Side-chain swaps in an antibody against a streptococcal YceD family protein

The antibody covered a surface built mostly from beta strands of its target, a YceD family protein from Streptococcus, where hydrophobic side chains lay among polar and charged ones. All structures and binding effects described here were computed, and none was measured.

Target sequence, possibly a single domain: MKLNIQEIRKQSEGLNFEQTLDLVDDLRARNQEILDVKDILAVGKVQYEDRMYFLDYQLSYTIVLASSRSMEPVELVESYPVTEVFMEGATNHLNQEIVDDDLVLPIENGALDLAESVSDNILL

Starting antibody, heavy-chain and light-chain variable domains: VH: EVQLVQSGAEVKKPGASVKVSCKASGYIRTLLIAHWVRQAPGQGLEWMGRIFPIIGHENYAQKFQGRVTMTRDTSISTAYMELSRLRSDDTAVYYCARNTLDYWGQGTLVTVSS VL: QSVLTQPPSVSEAPRQRVTISCSGSSSNNGDIDVHWYQQLPGKAPKLLIYYVGLKLAGVSDRFSGSKSGTSASLAISGLQSEDEADYYCAAGVGNFRPGVFGGGTKLTVL

The two are predicted to dock like this:
């Protein structure tokens, strides 16, 4: 799921979204302890101001993990807010101006990658 | 779990300044936005301002312009709020909160009395 | 000039339903997107409802949020004594807009 920056700019109050996602194959490839991730839901808004795209959503999912101490998998229900800032041109000359480069995400191909954001936050 | 730990209570005289700290505990994710909100005894919540640490952007409530300074030290995941020229009606609990006010510090009581 | 207006207090009997309103022009376009917070006595505020009506994990299904135009509502069903608290709506907290809180609503369960 990608959020187009042209569409975001059209909406003066920001672009609302409610997305269900199916990411289990990618997540399991990146973390072998993951057995399943169900009911992935991201609901929120992306807003543009002053060259920044402010991605602000609530992430919900059920994750099933392998347990090293039990014969039964561990199932956890998670729901929490995510806040991320994207900047157009963040990879150009801004690397020399940014004090903490872990906090600003680049925009690639004119879109914000919501699926990548969700995947990365689940894996944290 | 995300936790915000604030500095301890302070007693100040009118005309002094106070600086309250807010540290995100042990987690590598830093404060993207740090808000400061105060609450006088028996009163409601009052938004004081916010700072976007990475871009150096501050937005202060008009009431506090000229008296409040919000800063941060990203190397220790800590935000600061300094309020100057204190007066008795600045007596309040001062809270920090991150991002969309999703997690809050425990609050810091600042008492201003002669 | 952003102002969020809440009733100063509401009360209702146990196991009943109460609604707390939040109204005002908190944005440039007049739409209202607010978060809802619960503050128990002596505690820091706690986020209950993320805008567009979404609840955080661990928030009871008895709480729900809705909005219409410049008005938003927090509804609490099946009232319990532990729901006695102050409830605040807040806007402008996620972006470059100045933040604003409603005046707060004290809920009493009679």
């Amino acid at each position: 799921m990608k959020l187009n920056i042209q569409e975001i700019r059209k909406q003066s109050e920001g672009l609302n979204f409610e997305q269900t996602l199916d990411l289990v194959d990618d997540l399991r490839a990146r973390n072998q302890e993951i057995l399943d991730v169900k009911d992935i839901l991201a609901v929120g808004k992306v807003q543009y101001e002053d060259r920044m795209y402010f991605l602000d959503y609530q992430l919900s999912y059920t994750i099933v993990l392998a347990s090293s101490r039990s014969m039964e998998p561990v199932e956890l229900v998670e729901s929490y807010p995510v806040t991320e800032v994207f900047m157009e041109g963040a990879t150009n000359h801004l690397n020399q101006e940014i004090v903490d480069d872990d906090l600003v995400l680049p925009i690639e191909n004119g879109a914000l990658d919501l699926a990548e954001s969700v995947s990365d936050n689940i894996l944290l | 779990e995300v936790q915000l730990v604030q500095s301890g209570a302070e007693v100040k005289k009118p005309g002094a300044s106070v600086k309250v700290s807010c540290k995100a505990s042990g987690y590598i994710r830093t404060l993207l936005i740090a808000h400061w909100v105060r609450q006088a005894p028996g009163q409601g919540l009052e938004w004081m301002g916010r700072i976007f640490p990475i871009i150096g952007h501050e937005n202060y409530a008009q009431k506090f312009q000229g008296r409040v300074t919000m800063t941060r030290d990203t190397s220790i995941s800590t935000a600061y709020m300094e309020l100057s020229r204190l007066r008795s009606d600045d007596t309040a609990v001062y809270y920090c909160a991150r991002n969309t006010l999703d997690y809050w510090g425990q609050g810091t009581l600042v008492t201003v009395s002669s | 000039q952003s102002v969020l207006t809440q009733p100063p207090s509401v009360s209702e009997a146990p196991r009943q339903r109460v609604t707390i309103s939040c109204s005002g022009s908190s944005s440039n376009n007049g739409d209202i997107d607010v978060h809802w917070y619960q503050q128990l006595p002596g505690k820091a505020p706690k986020l209950l409802i993320y805008y567009v009506g979404l609840k955080l994990a661990g928030v009871s299904d008895r709480f729900s949020g809705s909005k219409s135009g410049t008005s938003a509502s927090l509804a609490i069903s099946g009232l319990q004594s532990e729901d006695e608290a102050d409830y605040y709506c807040a806007a402008g907290v996620g972006n470059f807009r100045p933040g604003v809180f409603g005046g707060g609503t004290k809920l009493t369960v009679l």

Residues are numbered sequentially along each chain. Each mutant was made from the baseline, the best design up to that point, and compared with it.

The first mutant carried light-chain Val93→Ser, in CDR-L3, where the valine had no steady target contact. The swap was predicted to be advantageous and entered the baseline. Serine only grazed target Gln47, while heavy-chain Tyr27 and Pro53 gained hydrophobic contacts and heavy-chain Ile54 and Ile55 lost some. The benefit may have been indirect, with a smaller, polar residue letting the loop settle differently.

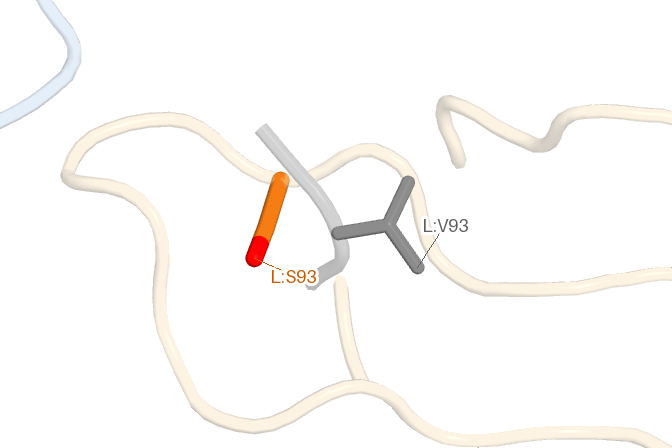
Light-chain Val93→Ser, with no target residue near enough to draw; close-ups show old side chains in gray, new ones in orange and target residues in blue. Dashes in these pictures mark polar contacts in a single prediction; only those that persist from model to model count as bonds in the text.

Light-chain Gly94→Phe replaced the neighboring glycine, which brushed target Gln47. The prediction was damaging, so the baseline stood. The ring found no steady partner and the antibody shifted. Glycine permits backbone shapes that other residues resist, and the loop may have needed that freedom.

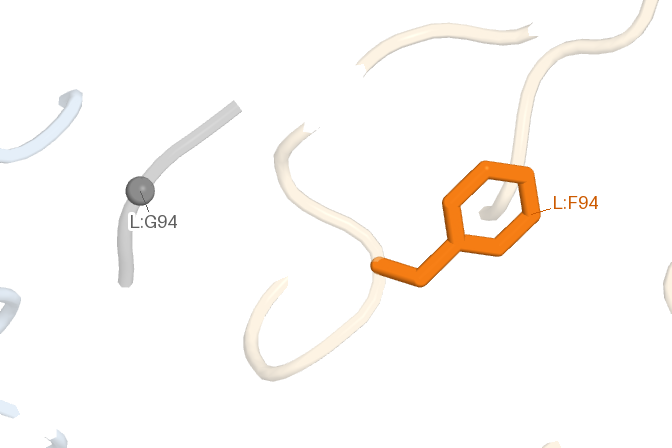
Light-chain Gly94→Phe, with no target residue close enough to appear.

Next came light-chain Tyr50→Phe + Gly53→Ser + Asn95→Asp. Tyr50, a framework residue, lay against target Tyr57, Gln58 and Pro81; Gly53 had no steady contact; and Asn95 made a backbone hydrogen bond with target Gln47. Together the swaps were predicted to be severely damaging. Phe50 kept the same partners and Ser53 found none, but in the shifted pose Asp95 rested on target Phe54, close to target Asp56. Repulsion between the carboxylates was a plausible cause, though no swap could be blamed alone.

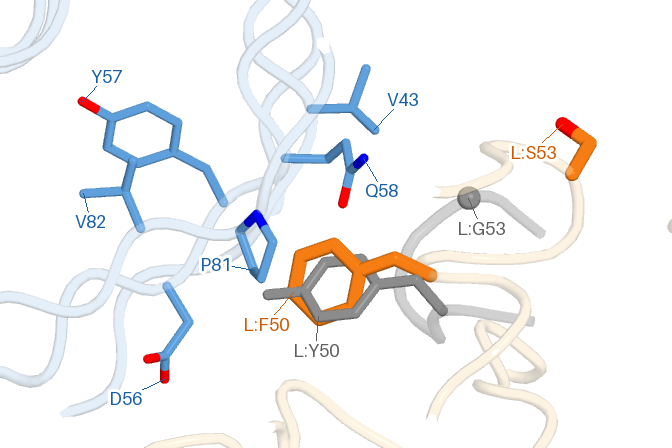
Light-chain Tyr50→Phe + Gly53→Ser, with target Val43, Asp56, Tyr57, Gln58, Pro81 and Val82.

Light-chain Asn95→Ser changed only the residue whose backbone bonded to target Gln47. It was predicted to be tolerated, and without a clear gain it was not kept. The pose shifted, and serine hydrogen-bonded to target Asp56 through both backbone and side chain. A neutral donor seemed acceptable beside this acid, its new bonds perhaps offsetting contacts lost by the heavy chain.

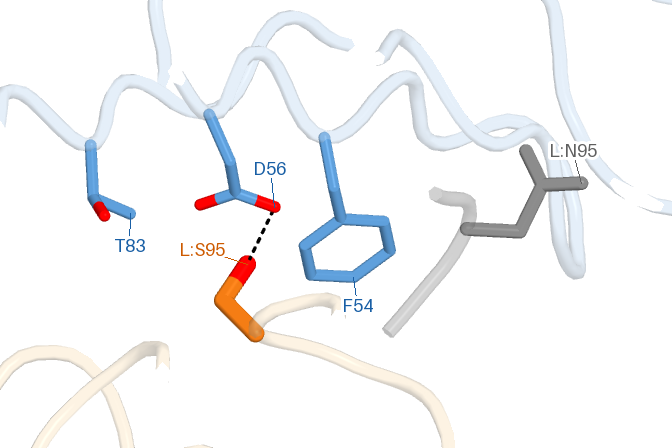
Light-chain Asn95→Ser, with target Phe54, Asp56 and Thr83.

In light-chain Phe96→Lys, the original CDR-L3 ring sat against target Phe54. A severely damaging effect was predicted. Lysine instead lay along target Gln47 and hydrogen-bonded to the backbone of target Ser12 as the antibody moved. A flexible, charged side chain was probably a poor substitute for ring-on-ring packing.

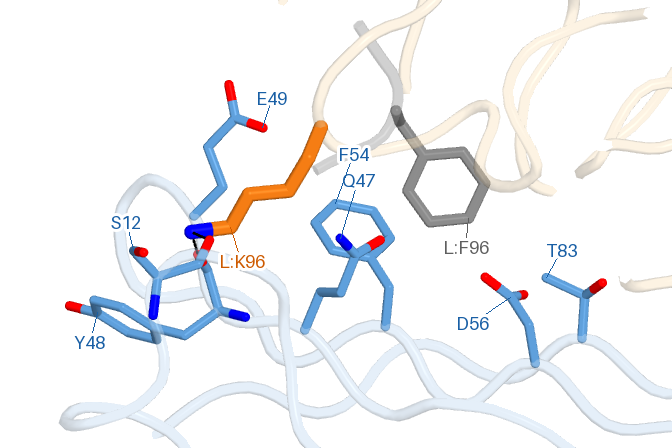
Light-chain Phe96→Lys, with nearby target residues including Ser12, Gln47, Glu49 and Phe54.

Another mutant combined heavy-chain Phe52→Tyr + Pro53→Asp with light-chain Phe96→Tyr. Both phenylalanines touched target Phe54, the heavy-chain one also reaching Met52, and the proline nestled against target Met52, Val85, Leu103 and Val104. This combination was predicted to be severely damaging. Both tyrosines still met target Phe54, but the aspartate barely reached target Leu103. Putting a charge at a hydrophobic patch while removing proline's rigidity could have been costly, although the added hydroxyls may also have contributed.

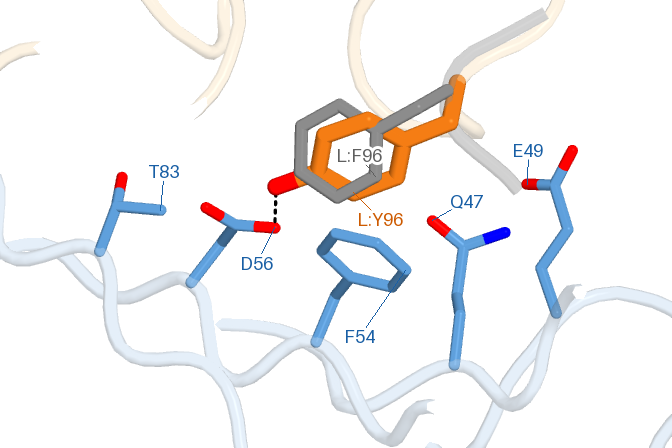
Light-chain Phe96→Tyr, with target Gln47, Glu49, Phe54, Asp56 and Thr83.

Light-chain Asn29→Phe + Asp31→Ser + Lys55→Arg altered CDR-L1 and CDR-L2. Asn29 skimmed target Glu13, Asp31 had no steady partner, and Lys55 lightly touched target Gln58 and Ser79. The set was predicted to be advantageous, and all three swaps joined the baseline. Phe29 made no steady contact, Ser31 grazed target Glu13, Asn16 and Lys45, and Arg55 formed backbone hydrogen bonds with target Gln58 and Ser79. Light-chain Tyr50 and Tyr51 also gained hydrogen bonds to target Asp56. Better seating of the light chain may explain the gain, but the credit belonged to the group.

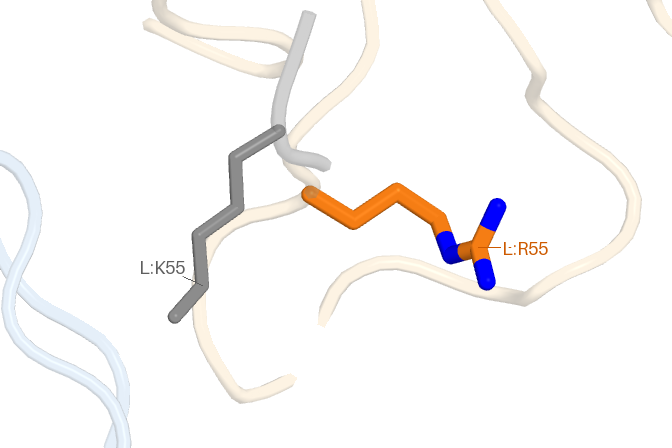
Light-chain Lys55→Arg, with no target residue within drawing range.

Heavy-chain Ile33→Phe was then joined with light-chain Tyr50→Pro + Arg97→Ser. The isoleucine touched target Phe54, the tyrosine hydrogen-bonded to target Asp56 and leaned on Gln58 and Pro81, and the arginine had no steady contact. The mutant was predicted to be damaging. Phe33 still met target Phe54 and Ser97 stayed unengaged, while Pro50 retained only target Gln58. Losing the tyrosine's ring and hydroxyl was the likeliest cost, though it was not tested separately.

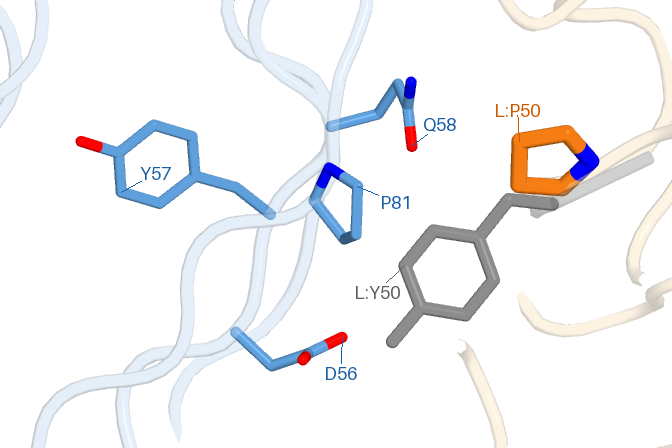
Light-chain Tyr50→Pro, with target Asp56, Tyr57, Gln58 and Pro81.

The following mutant paired heavy-chain Thr100→His + Tyr103→Arg, in CDR-H3, with light-chain Ser31→Met. Thr100 rested against target Asp56, Tyr103 lacked a steady contact, and Ser31 skimmed target Glu13, Asn16 and Lys45. The outcome was predicted to be severely damaging. The complex could not be modelled reliably, leaving no new contacts to interpret. Crowding by histidine or methionine was only a possibility.

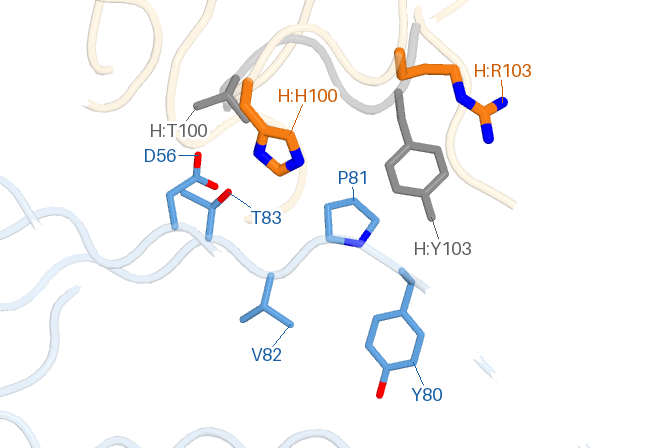
Heavy-chain Thr100→His + Tyr103→Arg, with target Asp56, Tyr80, Pro81, Val82 and Thr83.

In heavy-chain Ile54→Gln + Ile55→Trp + Asn99→Gln, the original Ile54 contacted target Met52 and Met87, Ile55 had no steady partner, and Asn99 lay against target Thr83. These swaps were predicted to be damaging. The pose shifted, with Trp55 reaching target Met52 and Gln99 remaining on Thr83, while Gln54 only brushed target Ile98 and Leu103. A polar amide may have suited this greasy region poorly, but its effect could not be separated from the others.

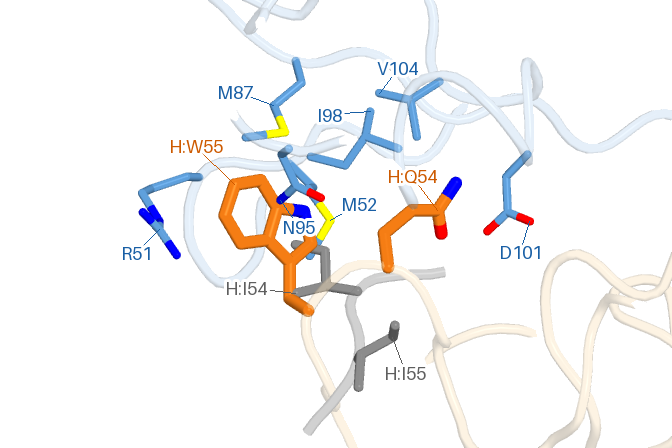
Heavy-chain Ile54→Gln + Ile55→Trp, with target residues including Met52, Met87, Ile98 and Val104.

Heavy-chain Asn99→Ser changed just the CDR-H3 residue lying against target Thr83. It was predicted to be severely damaging. Serine still touched that threonine, so the contacts did not explain the loss. Asparagine's particular length and amide may have supported the loop's shape, which would also fit the earlier glutamine mutant.

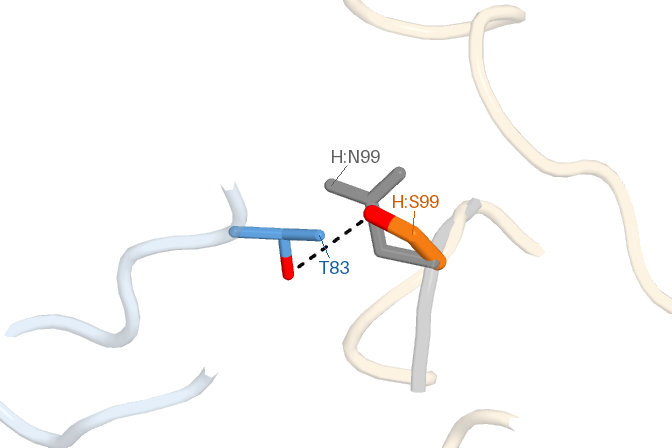
Heavy-chain Asn99→Ser, with target Thr83.

Light-chain Leu54→Gln replaced a CDR-L2 leucine resting on target Val43 and Gln58. The swap was predicted to be tolerated, and the baseline stayed unchanged. Glutamine kept both partners despite a shift in pose, suggesting that this partly polar site accepted either chemistry at a similar size.

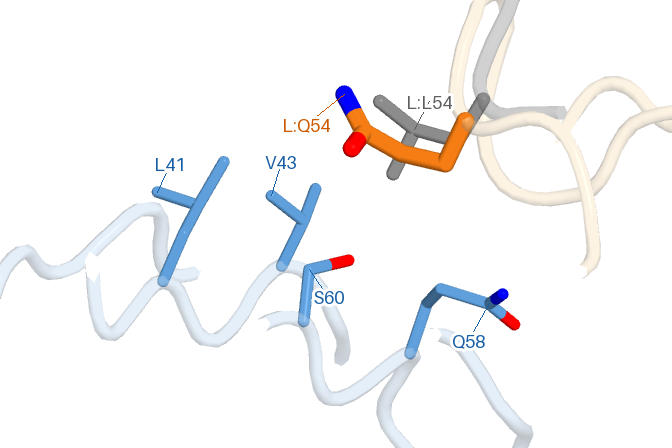
Light-chain Leu54→Gln, with target Leu41, Val43, Gln58 and Ser60.

Light-chain Tyr51→Lys changed a CDR-L2 residue that lay across target Gly44, Asp56 and Tyr57 and hydrogen-bonded to both the backbone and side chain of that aspartate. The predicted effect was severely damaging. The antibody adopted a different pose, with lysine forming a salt bridge to target Asp102. The tyrosine had probably anchored the original arrangement, through a combination of flat ring and hydroxyl that a positive charge could not replace.

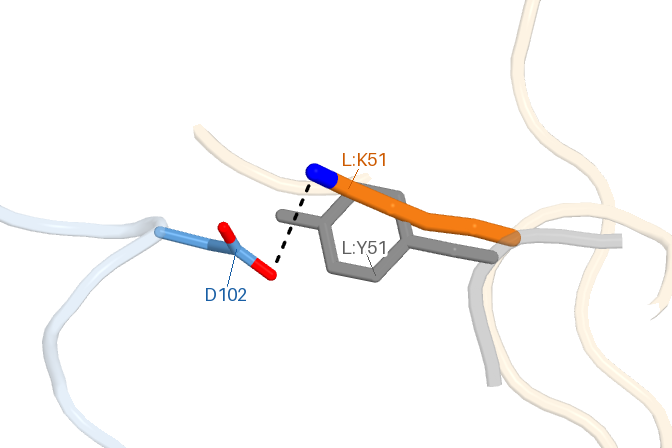
Light-chain Tyr51→Lys, with target Asp102.

Light-chain Ser31→Ile revisited the serine that grazed target Glu13, Asn16 and Lys45. This swap was predicted to be damaging. Isoleucine made no steady contact, and heavy-chain Leu32 lost its contact with target Leu103. A small, neutral, polar residue appeared to suit this polar edge better, consistent with the earlier mutants involving aspartate and methionine here.

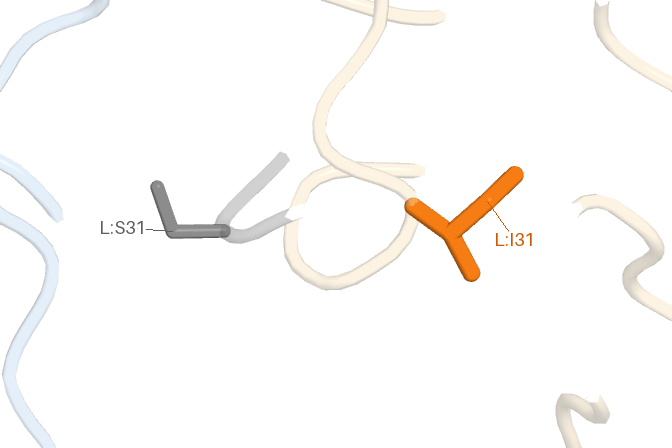
Light-chain Ser31→Ile, with no target residue near enough to show.

Heavy-chain Tyr27→Leu altered a CDR-H1 residue that had no steady target contact in this baseline. Predicted to be tolerated, it offered no clear gain and was not retained. Leucine was equally unengaged, which probably explained why the change mattered little.

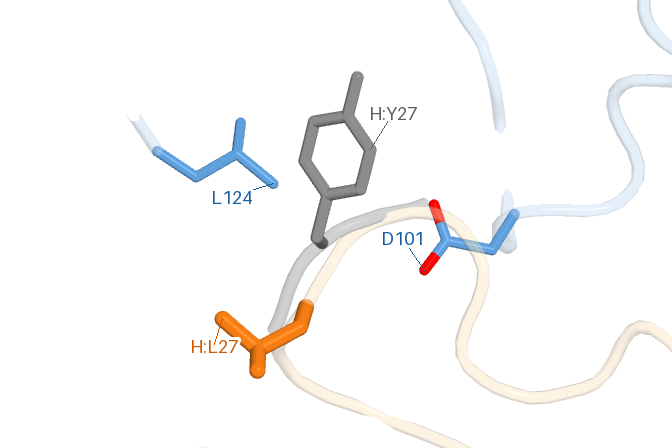
Heavy-chain Tyr27→Leu, with target Asp101 and Leu124.

Heavy-chain Thr100→Ser removed a methyl group from the residue pressed against target Asp56. The swap was predicted to be advantageous and became part of the baseline. Serine touched target Asp56, Pro81 and Thr83 only lightly. Elsewhere, heavy-chain Ile54 traded target Met87 for Leu103, heavy-chain Ile55 reached target Met52, and light-chain Ile32 reached target Asn16. Similar changes had appeared in poorer mutants, so relief of local crowding seemed a likelier explanation, and one compatible with the histidine mutant.

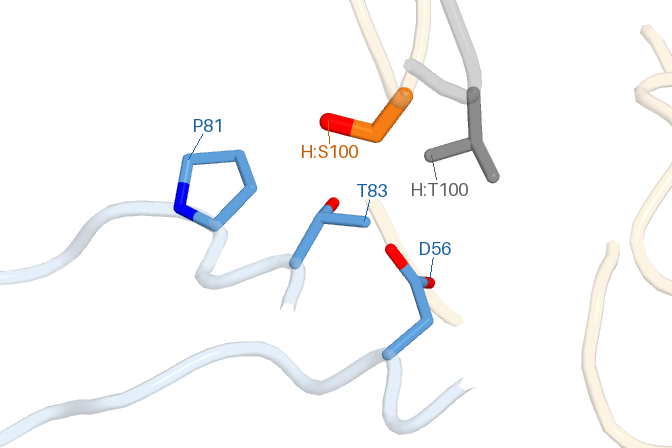
Heavy-chain Thr100→Ser, with target Asp56, Pro81 and Thr83.

The best design overall carried heavy-chain Thr100→Ser and light-chain Asn29→Phe + Asp31→Ser + Lys55→Arg + Val93→Ser. It was predicted to be far better than the starting antibody, and its interface was modelled with confidence.

Final sequence: VH: EVQLVQSGAEVKKPGASVKVSCKASGYIRTLLIAHWVRQAPGQGLEWMGRIFPIIGHENYAQKFQGRVTMTRDTSISTAYMELSRLRSDDTAVYYCARNSLDYWGQGTLVTVSS VL: QSVLTQPPSVSEAPRQRVTISCSGSSSNFGSIDVHWYQQLPGKAPKLLIYYVGLRLAGVSDRFSGSKSGTSASLAISGLQSEDEADYYCAAGSGNFRPGVFGGGTKLTVL

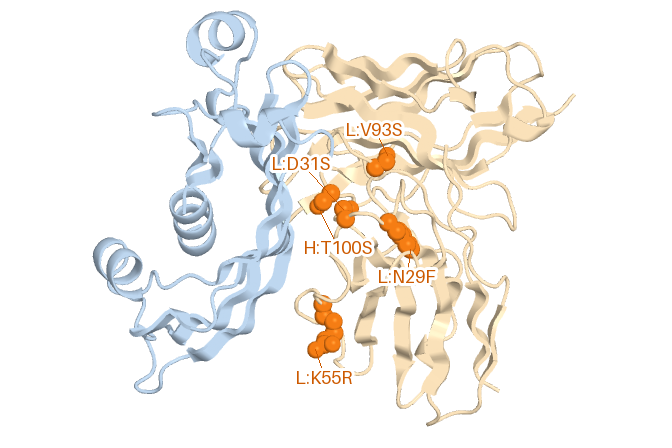
The whole final complex, with the target in pale blue, the antibody in pale orange and side chains that differ from the start as orange spheres.

The predictions favored an interface organized around target Asp56 and Phe54. Light-chain Tyr50 and Tyr51 supplied rings and hydrogen bonds at the aspartate, while light-chain Phe96 and heavy-chain Ile33 and Phe52 covered the phenylalanine. Hydrophobic heavy-chain residues at positions 32, 52, 54 and 55 met target Met52, Val85, Leu103 and Val104. Around this core, light-chain Asp33 paired with target Lys45, heavy-chain Arg50 and light-chain Arg97 paired with target Glu49, and the CDR-L2 backbone bonded to target Ser79, though these contacts were not tested individually.

The predictions also favored asparagine at heavy-chain 99, glycine at light-chain 94, and small serines at heavy-chain 100 and light-chain 31 and 93, with more latitude at heavy-chain 27 and light-chain 54 and 95. They argued against replacing light-chain Tyr51 or Phe96 with lysine, and against adding bulk at light-chain 31 or 94. More tentatively, since the evidence came from combined swaps, they disfavored an acid beside target Asp56 and polar or charged side chains facing the hydrophobic patch.